A nanobody against acyl-CoA-binding protein

A phenylalanine, set beside a leucine on a loop next to a helical surface, was the most distinctive residue of this site on acyl-CoA-binding protein. The structures and outcomes described here were computed rather than measured, and remain plausible but unverified predictions.

Target sequence: MSNLQAQFEQAQADVKQLTQRPTNDELLSLYALFKQATEGDVHGKRPGLFDLKGGAKYAAWEELKGMSQEDAQTQYVDKVSQLSQVYA

Starting nanobody: EVQLVESGGGLVQPGGSLTLSCAASGFTSEKYIDAWYRQAPGKKRELVAAIDSDGTKGYMDSVKGRFTISRDNAKNSVYLQMNSLRAEDTAVYYCARFSILNPLNPSWGQGTLVTVSS

The predicted pose of the binder on its target:
């Protein structure tokens, strides 16, 4: 297991320990980075127009198209670290 | 920030038709959805129809085939054509615009009352 992979797995655990709920924008950013890190570029059917939360998730992930999985892992780790400092 | 003003509501008989208009002004992000919601007395506000920036349209099941949403970009206006109206369509209709990335925080119009009664 690479050091980055271990950091990425630790960040996933750390985000569950935050003392306050992150904003919707922060949660959407974390979701998109997670999907890019684990599944790469956006794929699958775009959610229907009435599925508003699904549409936002798909759109946020789509904005990261072209980012390497390694870069997405790094950015996810950094984001969780920042949130841990704000919401400690 | 966008301002939305609805018009076109009124009293109509069952089976009749009505066109709602929503004039938008002010600043809007590049990727947005325009929508019509409605709220009948004692009920939750519900999404009726939506149109995205690419022109893709969506409708709630009970209005499919009877209602048509459209947009005129030159006039920055959104329309809801309502045909074959039923008593159950009676509600205050609201125009809304929201970012595709932030759909739980729309800009709202003031609402326009549609009454379908014999």

Numbering runs sequentially along each chain, not by an antibody scheme. At the start, the binder's Ile33 (CDR1) and Ala50 (CDR2) lay against target Leu49, while its framework residues Leu47 and Met60 met target Phe50. In CDR3, Phe98, Ile100, Leu101 and Pro103 covered a helical patch formed by the target's Leu52, Ala56, Ala59 and Ala60. Each mutant of the binder was made from, and compared with, the best design so far, called the incumbent.

1. With arginine in place of Phe98 and threonine in place of Ile100, the predicted interaction suffered. The original CDR3 side chains had rested on target Leu52 and Ala59, respectively, and the mutant could not be placed reliably. Polar groups probably suited this nonpolar patch poorly, though neither replacement was tested alone. The starting design remained the incumbent.

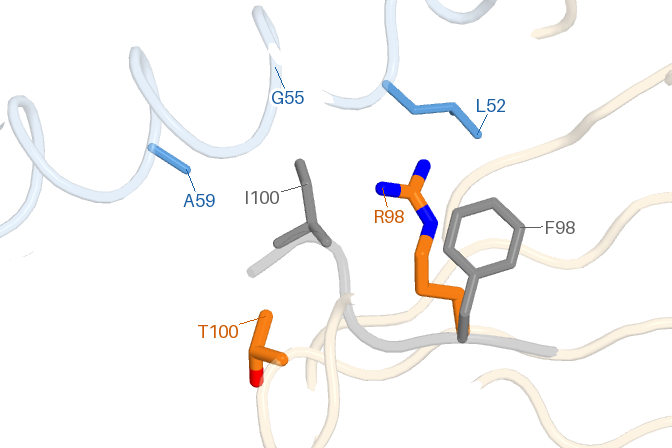
Arginine in place of Phe98 and threonine in place of Ile100, laid onto the earlier pose, with old side chains gray, new ones orange, and target Leu52, Gly55 and Ala59 blue. These views use one predicted model apiece and draw its polar contacts as dashes; a bond that most other predictions lack is treated as absent in the text.

2. Aspartate in place of Gly58, in CDR2, was predicted to help binding and was carried forward. Glycine had only grazed target Leu49 and Phe50, whereas aspartate packed against both, suggesting that added bulk mattered more than charge. Target Leu49 also gained the binder's Asp52 as a packing partner and lost its close contact with binder Ile33.

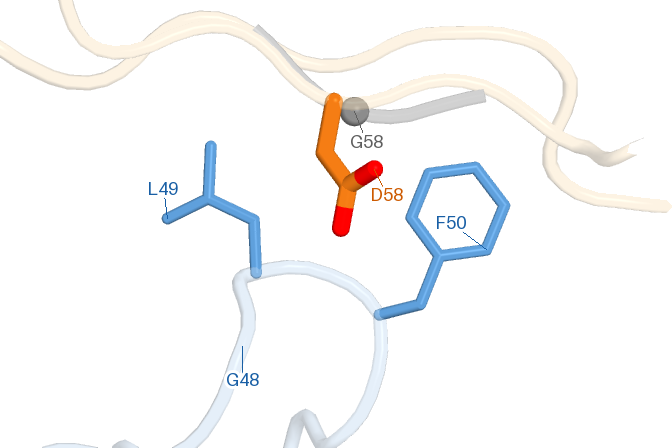
Aspartate in place of Gly58, with target Gly48, Leu49 and Phe50.

3. The mutant with tryptophan in place of Asp52 fell far below the incumbent in the predictions and was discarded. This CDR2 aspartate had lain against target Leu49, and with tryptophan no dependable binding arrangement emerged. The indole ring may have been too large for the space beside the target loop.

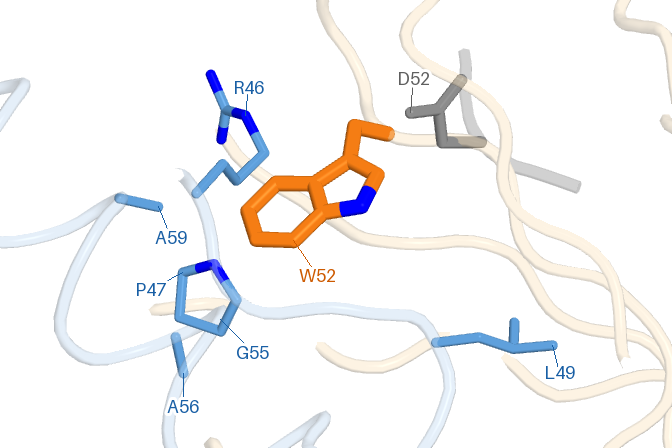
Tryptophan in place of Asp52, with target Arg46, Pro47, Leu49, Gly55, Ala56 and Ala59.

4. Arginine in place of Lys31, with aspartate in place of Leu104, appeared beneficial to modelled binding, and both were kept. In CDR1, the lysine had lacked a steady partner, but arginine formed a salt bridge with target Glu62, despite the like charge of target Arg46 nearby. In CDR3, the leucine had merely brushed target Asn24, to which aspartate now made a hydrogen bond. Either polar pairing could have supplied the gain.

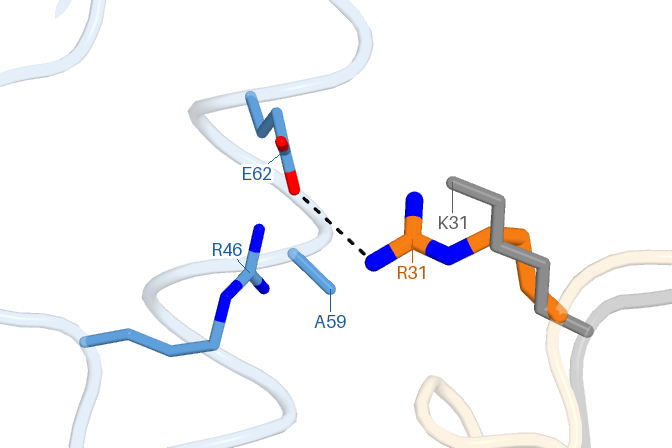
Arginine in place of Lys31, with target Arg46, Ala59 and Glu62.

5. For arginine in place of Glu30 and isoleucine in place of Pro106, the finding was that predicted binding improved, and the mutant became the incumbent. Neither position, in CDR1 and CDR3 respectively, held a steady contact with the target before or after, so the contacts did not explain the result.

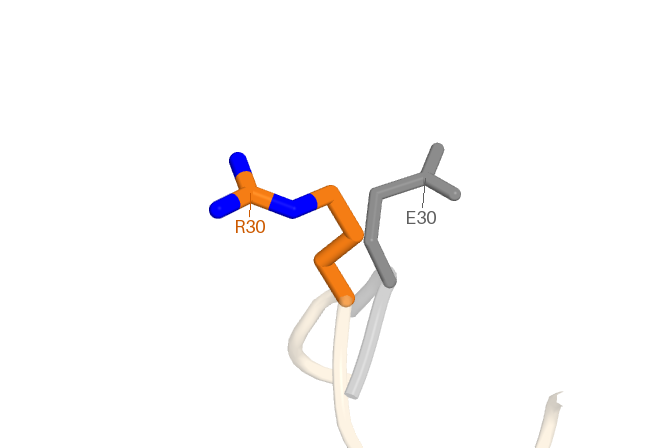
Arginine in place of Glu30, with no target residue close enough to draw.

6. Threonine in place of Ile33, aspartate in place of Phe98 and lysine in place of Leu101 greatly weakened computed binding, and none was kept. Ile33 had only skimmed target Leu49, but Phe98 had covered target Leu52, and Leu101 target Ala59 and Ala60. The mutant had no reliable placement, plausibly because charged groups are costly to strip of water against a nonpolar surface.

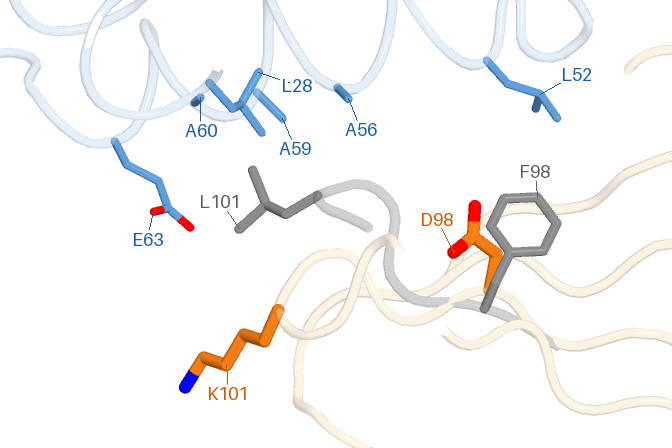
Lysine in place of Leu101 and aspartate in place of Phe98, laid onto the earlier pose, with target Leu28, Leu52, Ala56, Ala59, Ala60 and Glu63.

7. With aspartate in place of the binder's Gly55, valine in place of Thr56 and tryptophan in place of Phe98, the predicted interaction benefited, and all were carried forward. In CDR2, position 55 still had no steady partner and position 56 still grazed target Leu49. Tryptophan preserved the packing on target Leu52, while binder Ile100 gained contact with the target's Gly55. The broader ring may have covered the leucine better, but its contribution was not isolated.

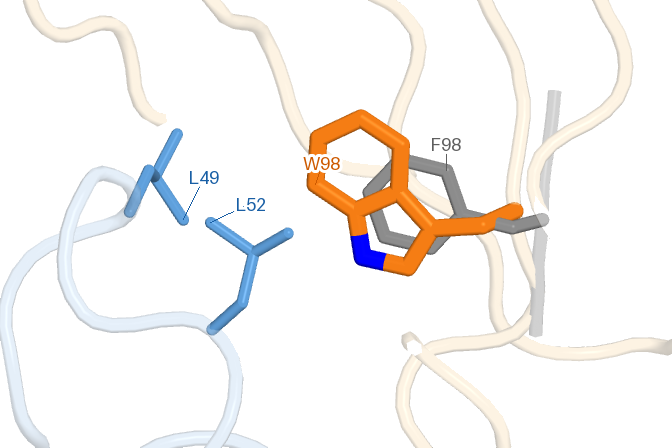
Tryptophan in place of Phe98, with target Leu49 and Leu52.

8. Valine in place of Ile33, with arginine in place of Asn105, was about neutral for predicted binding, and the incumbent stood. Valine touched target Leu49 as lightly as isoleucine had, and CDR3 position 105 had no lasting contact in either form. Binder Ile100 lost its packing on target Gly55 at no evident cost.

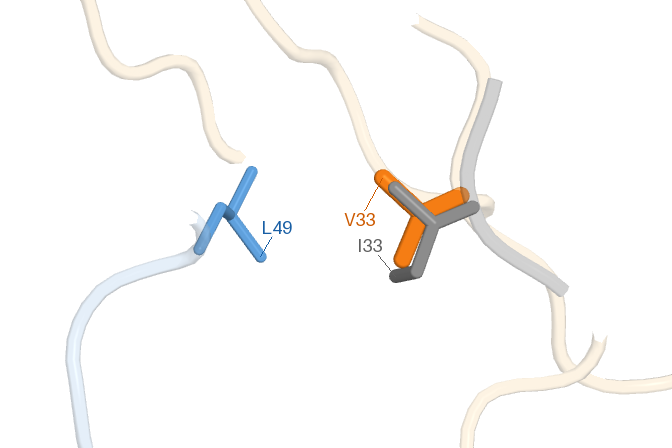
Valine in place of Ile33, with target Leu49.

9. The mutant with glutamine in place of Tyr32 and arginine in place of Asn105 roughly matched the incumbent in the predictions and was not adopted. Neither the CDR1 position nor the CDR3 position engaged the target steadily before or after, which probably explained the tolerance.

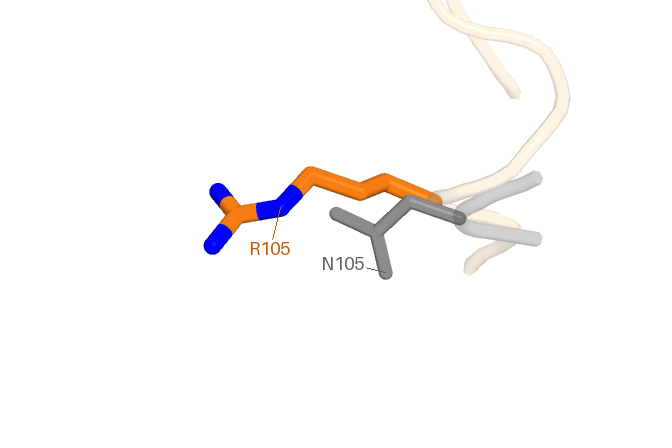
Arginine in place of Asn105, with no target residue near enough to show.

10. Tyrosine in place of Ser29, glutamine in place of Tyr32 and threonine in place of Lys57 appeared inconsequential for modelled binding and were set aside. The CDR1 positions remained without steady partners, and CDR2 position 57 stayed at the fringe of target Leu49. Elsewhere, binder Arg30 and Arg31 gained salt bridges with target Glu63, and binder Asp58 a hydrogen bond to the backbone of target Leu49. These brought no net advantage, perhaps because exposed polar pairs compete with water.

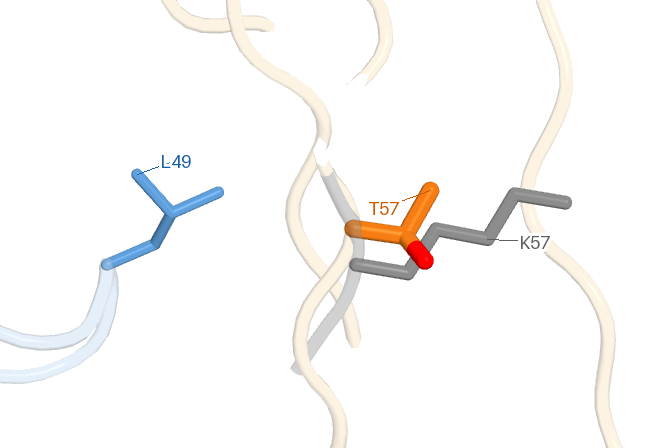
Threonine in place of Lys57, with target Leu49.

11. For threonine in place of Lys57 and arginine in place of Asn105, the upshot was that predicted binding held steady, leaving the incumbent unchanged. Threonine, like lysine, only brushed target Leu49, and position 105 again found no stable partner. The lysine's charge seemed dispensable.

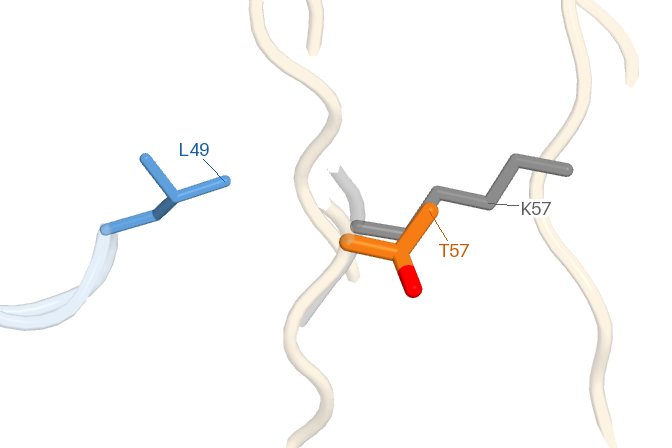
Threonine in place of Lys57, beside target Leu49.

12. Arginine in place of Asn105, on its own, left computed binding much as it was and was not retained. Neither side chain made a steady contact with the target. This suggested that the replacement had not been masking substantial effects of its companions in earlier mutants.

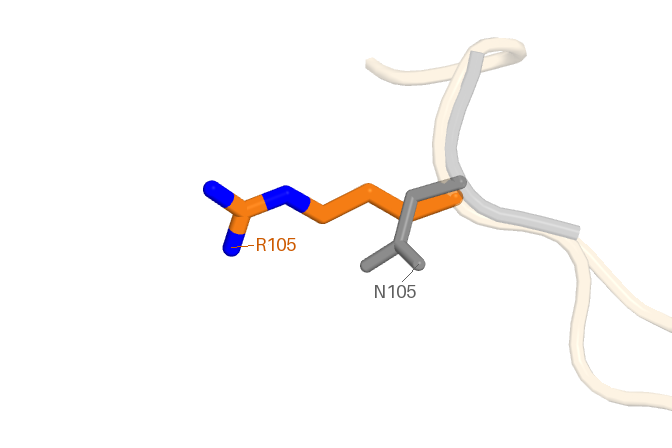
Arginine in place of Asn105, with no target residue within drawing range.

13. With lysine in place of Arg31, valine in place of Ile33 and tyrosine in place of Trp98, the predicted interaction suffered, and the incumbent stayed. Lysine lost the salt bridge to target Glu62, and binder Ile100 lost its packing on target Ala59. Tyrosine still met target Leu52, and valine still grazed target Leu49. Since the valine had been tolerated before, the missing bridge, the smaller ring or both were the likelier causes.

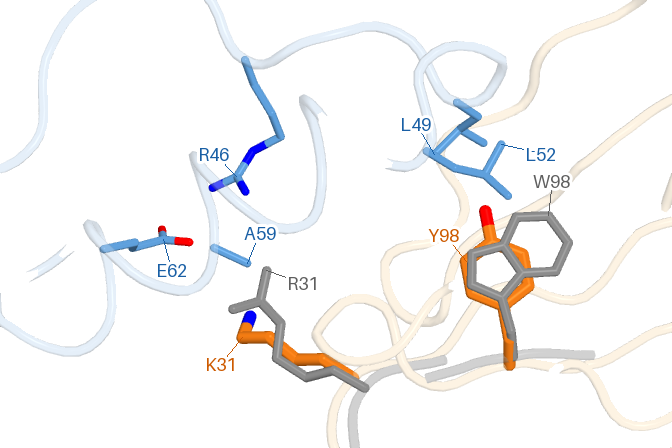
Lysine in place of Arg31 and tyrosine in place of Trp98, with target Arg46, Leu49, Leu52, Ala59 and Glu62.

14. Alanine in place of Asn102, with arginine in place of Asn105, was predicted to help binding, and both CDR3 replacements were kept. Position 102 had no steady target contact in either form, but the previously unpartnered position 105 now made a salt bridge with target Asp25. Because the arginine alone had been neutral, alanine may have let the loop present it differently. Alanine was not tested alone, so an independent effect remained possible.

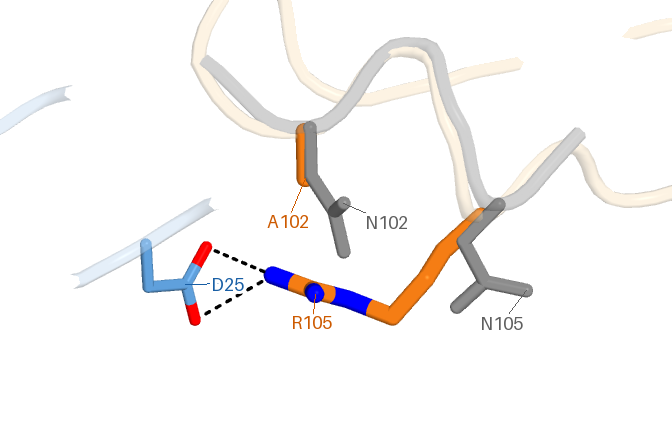
Arginine in place of Asn105 and alanine in place of Asn102, with target Asp25.

15. The mutant with phenylalanine in place of Ser29, valine in place of Ile33 and isoleucine in place of Lys57 was predicted to be about level with the incumbent and did not displace it. Position 29 remained unengaged, and the others still skimmed target Leu49. Binder Arg30 gained a salt bridge with target Glu63 and binder Val56 settled against target Leu49, while binder Ile100 lost its packing on target Gly55. These shifts may have been minor or may have cancelled.

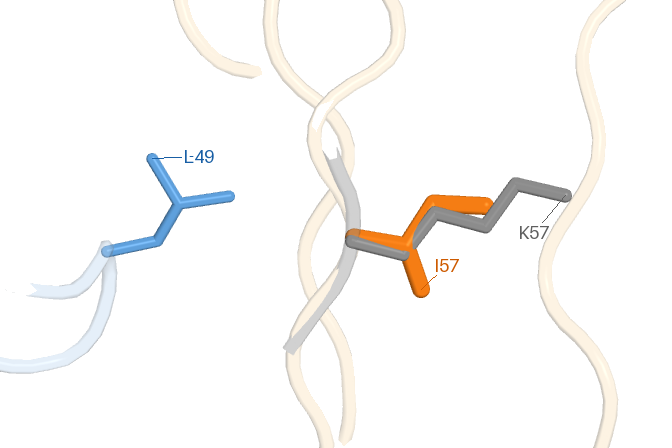
Isoleucine in place of Lys57, with target Leu49.

16. Tyrosine in place of Ser29, glutamine in place of Tyr32 and valine in place of Ile33 appeared to matter little for modelled binding and were not kept. Of these CDR1 positions, only 33 had touched the target, faintly at Leu49, and valine gave that up. A salt bridge from binder Arg31 to target Glu63 again came without overall gain.

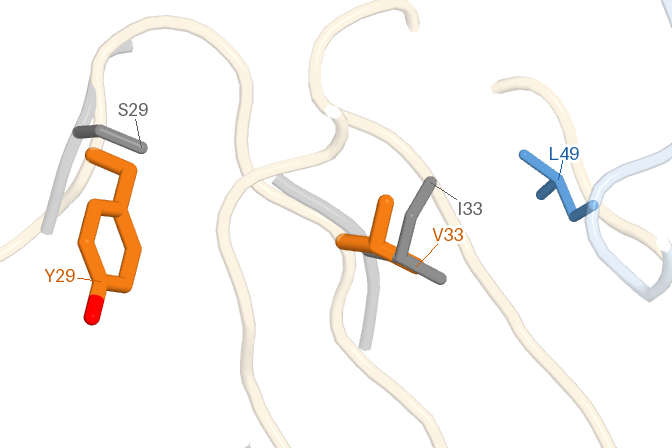
Valine in place of Ile33 and tyrosine in place of Ser29, with target Leu49.

17. For arginine in place of Tyr59 and alanine in place of Leu101, the result was that predicted binding deteriorated sharply, and the mutant was dropped. CDR2 position 59 grazed target Phe50 in both forms. Leu101 had nestled against the target's Leu28, Ala59 and Ala60, whereas alanine only brushed its Asp25, Leu28 and Ala56. Lost nonpolar packing was the likeliest cause, though not isolated, and a new salt bridge from binder Arg31 to target Glu63 did not compensate.

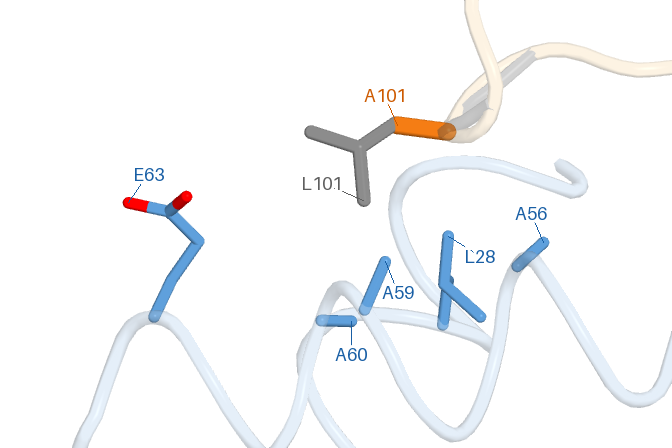
Alanine in place of Leu101, with target Leu28, Ala56, Ala59, Ala60 and Glu63.

The best design was mutant 14, which also carried the replacements of mutants 2, 4, 5 and 7. It was predicted to bind far better than the starting nanobody, and its interface was modelled with confidence.

Final nanobody: EVQLVESGGGLVQPGGSLTLSCAASGFTSRRYIDAWYRQAPGKKRELVAAIDSDDVKDYMDSVKGRFTISRDNAKNSVYLQMNSLRAEDTAVYYCARWSILAPDRISWGQGTLVTVSS

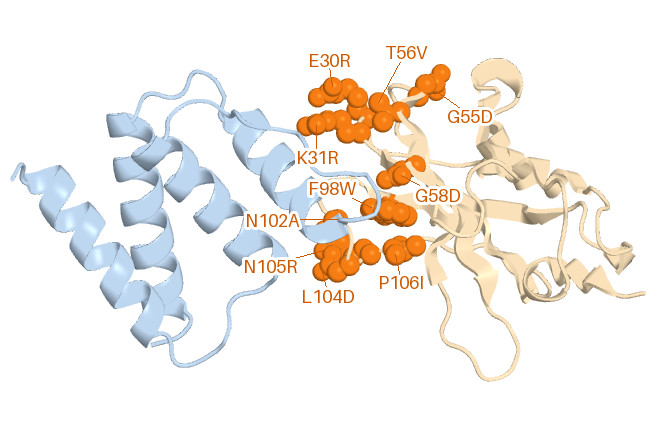
The whole final complex, with the target pale blue, the binder pale orange, and side chains that differ from the start as orange spheres.

The predictions favored a nonpolar CDR3 against the target's helical patch. A large aromatic residue at binder position 98 covered target Leu52, while binder Ile100, Leu101 and Pro103 fitted over the neighbouring small side chains, with Leu101 also reaching target Leu28. The target's Leu49 and Phe50 were held by the binder's Leu47, Ala50, Asp52, Asp58 and Met60, and aspartate was preferred to glycine at position 58. Around this core, the favored designs paired binder Arg31, Asp104 and Arg105 with target Glu62, Asn24 and Asp25, respectively, the last pairing appearing only alongside binder Ala102.

The predictions disfavored mutants that put charge into the nonpolar CDR3 contacts, shortened Leu101 or placed a bulky ring at binder position 52. Little was gained from the replacements tried at binder positions 29, 32, 33 and 57, or from extra salt bridges to target Glu63.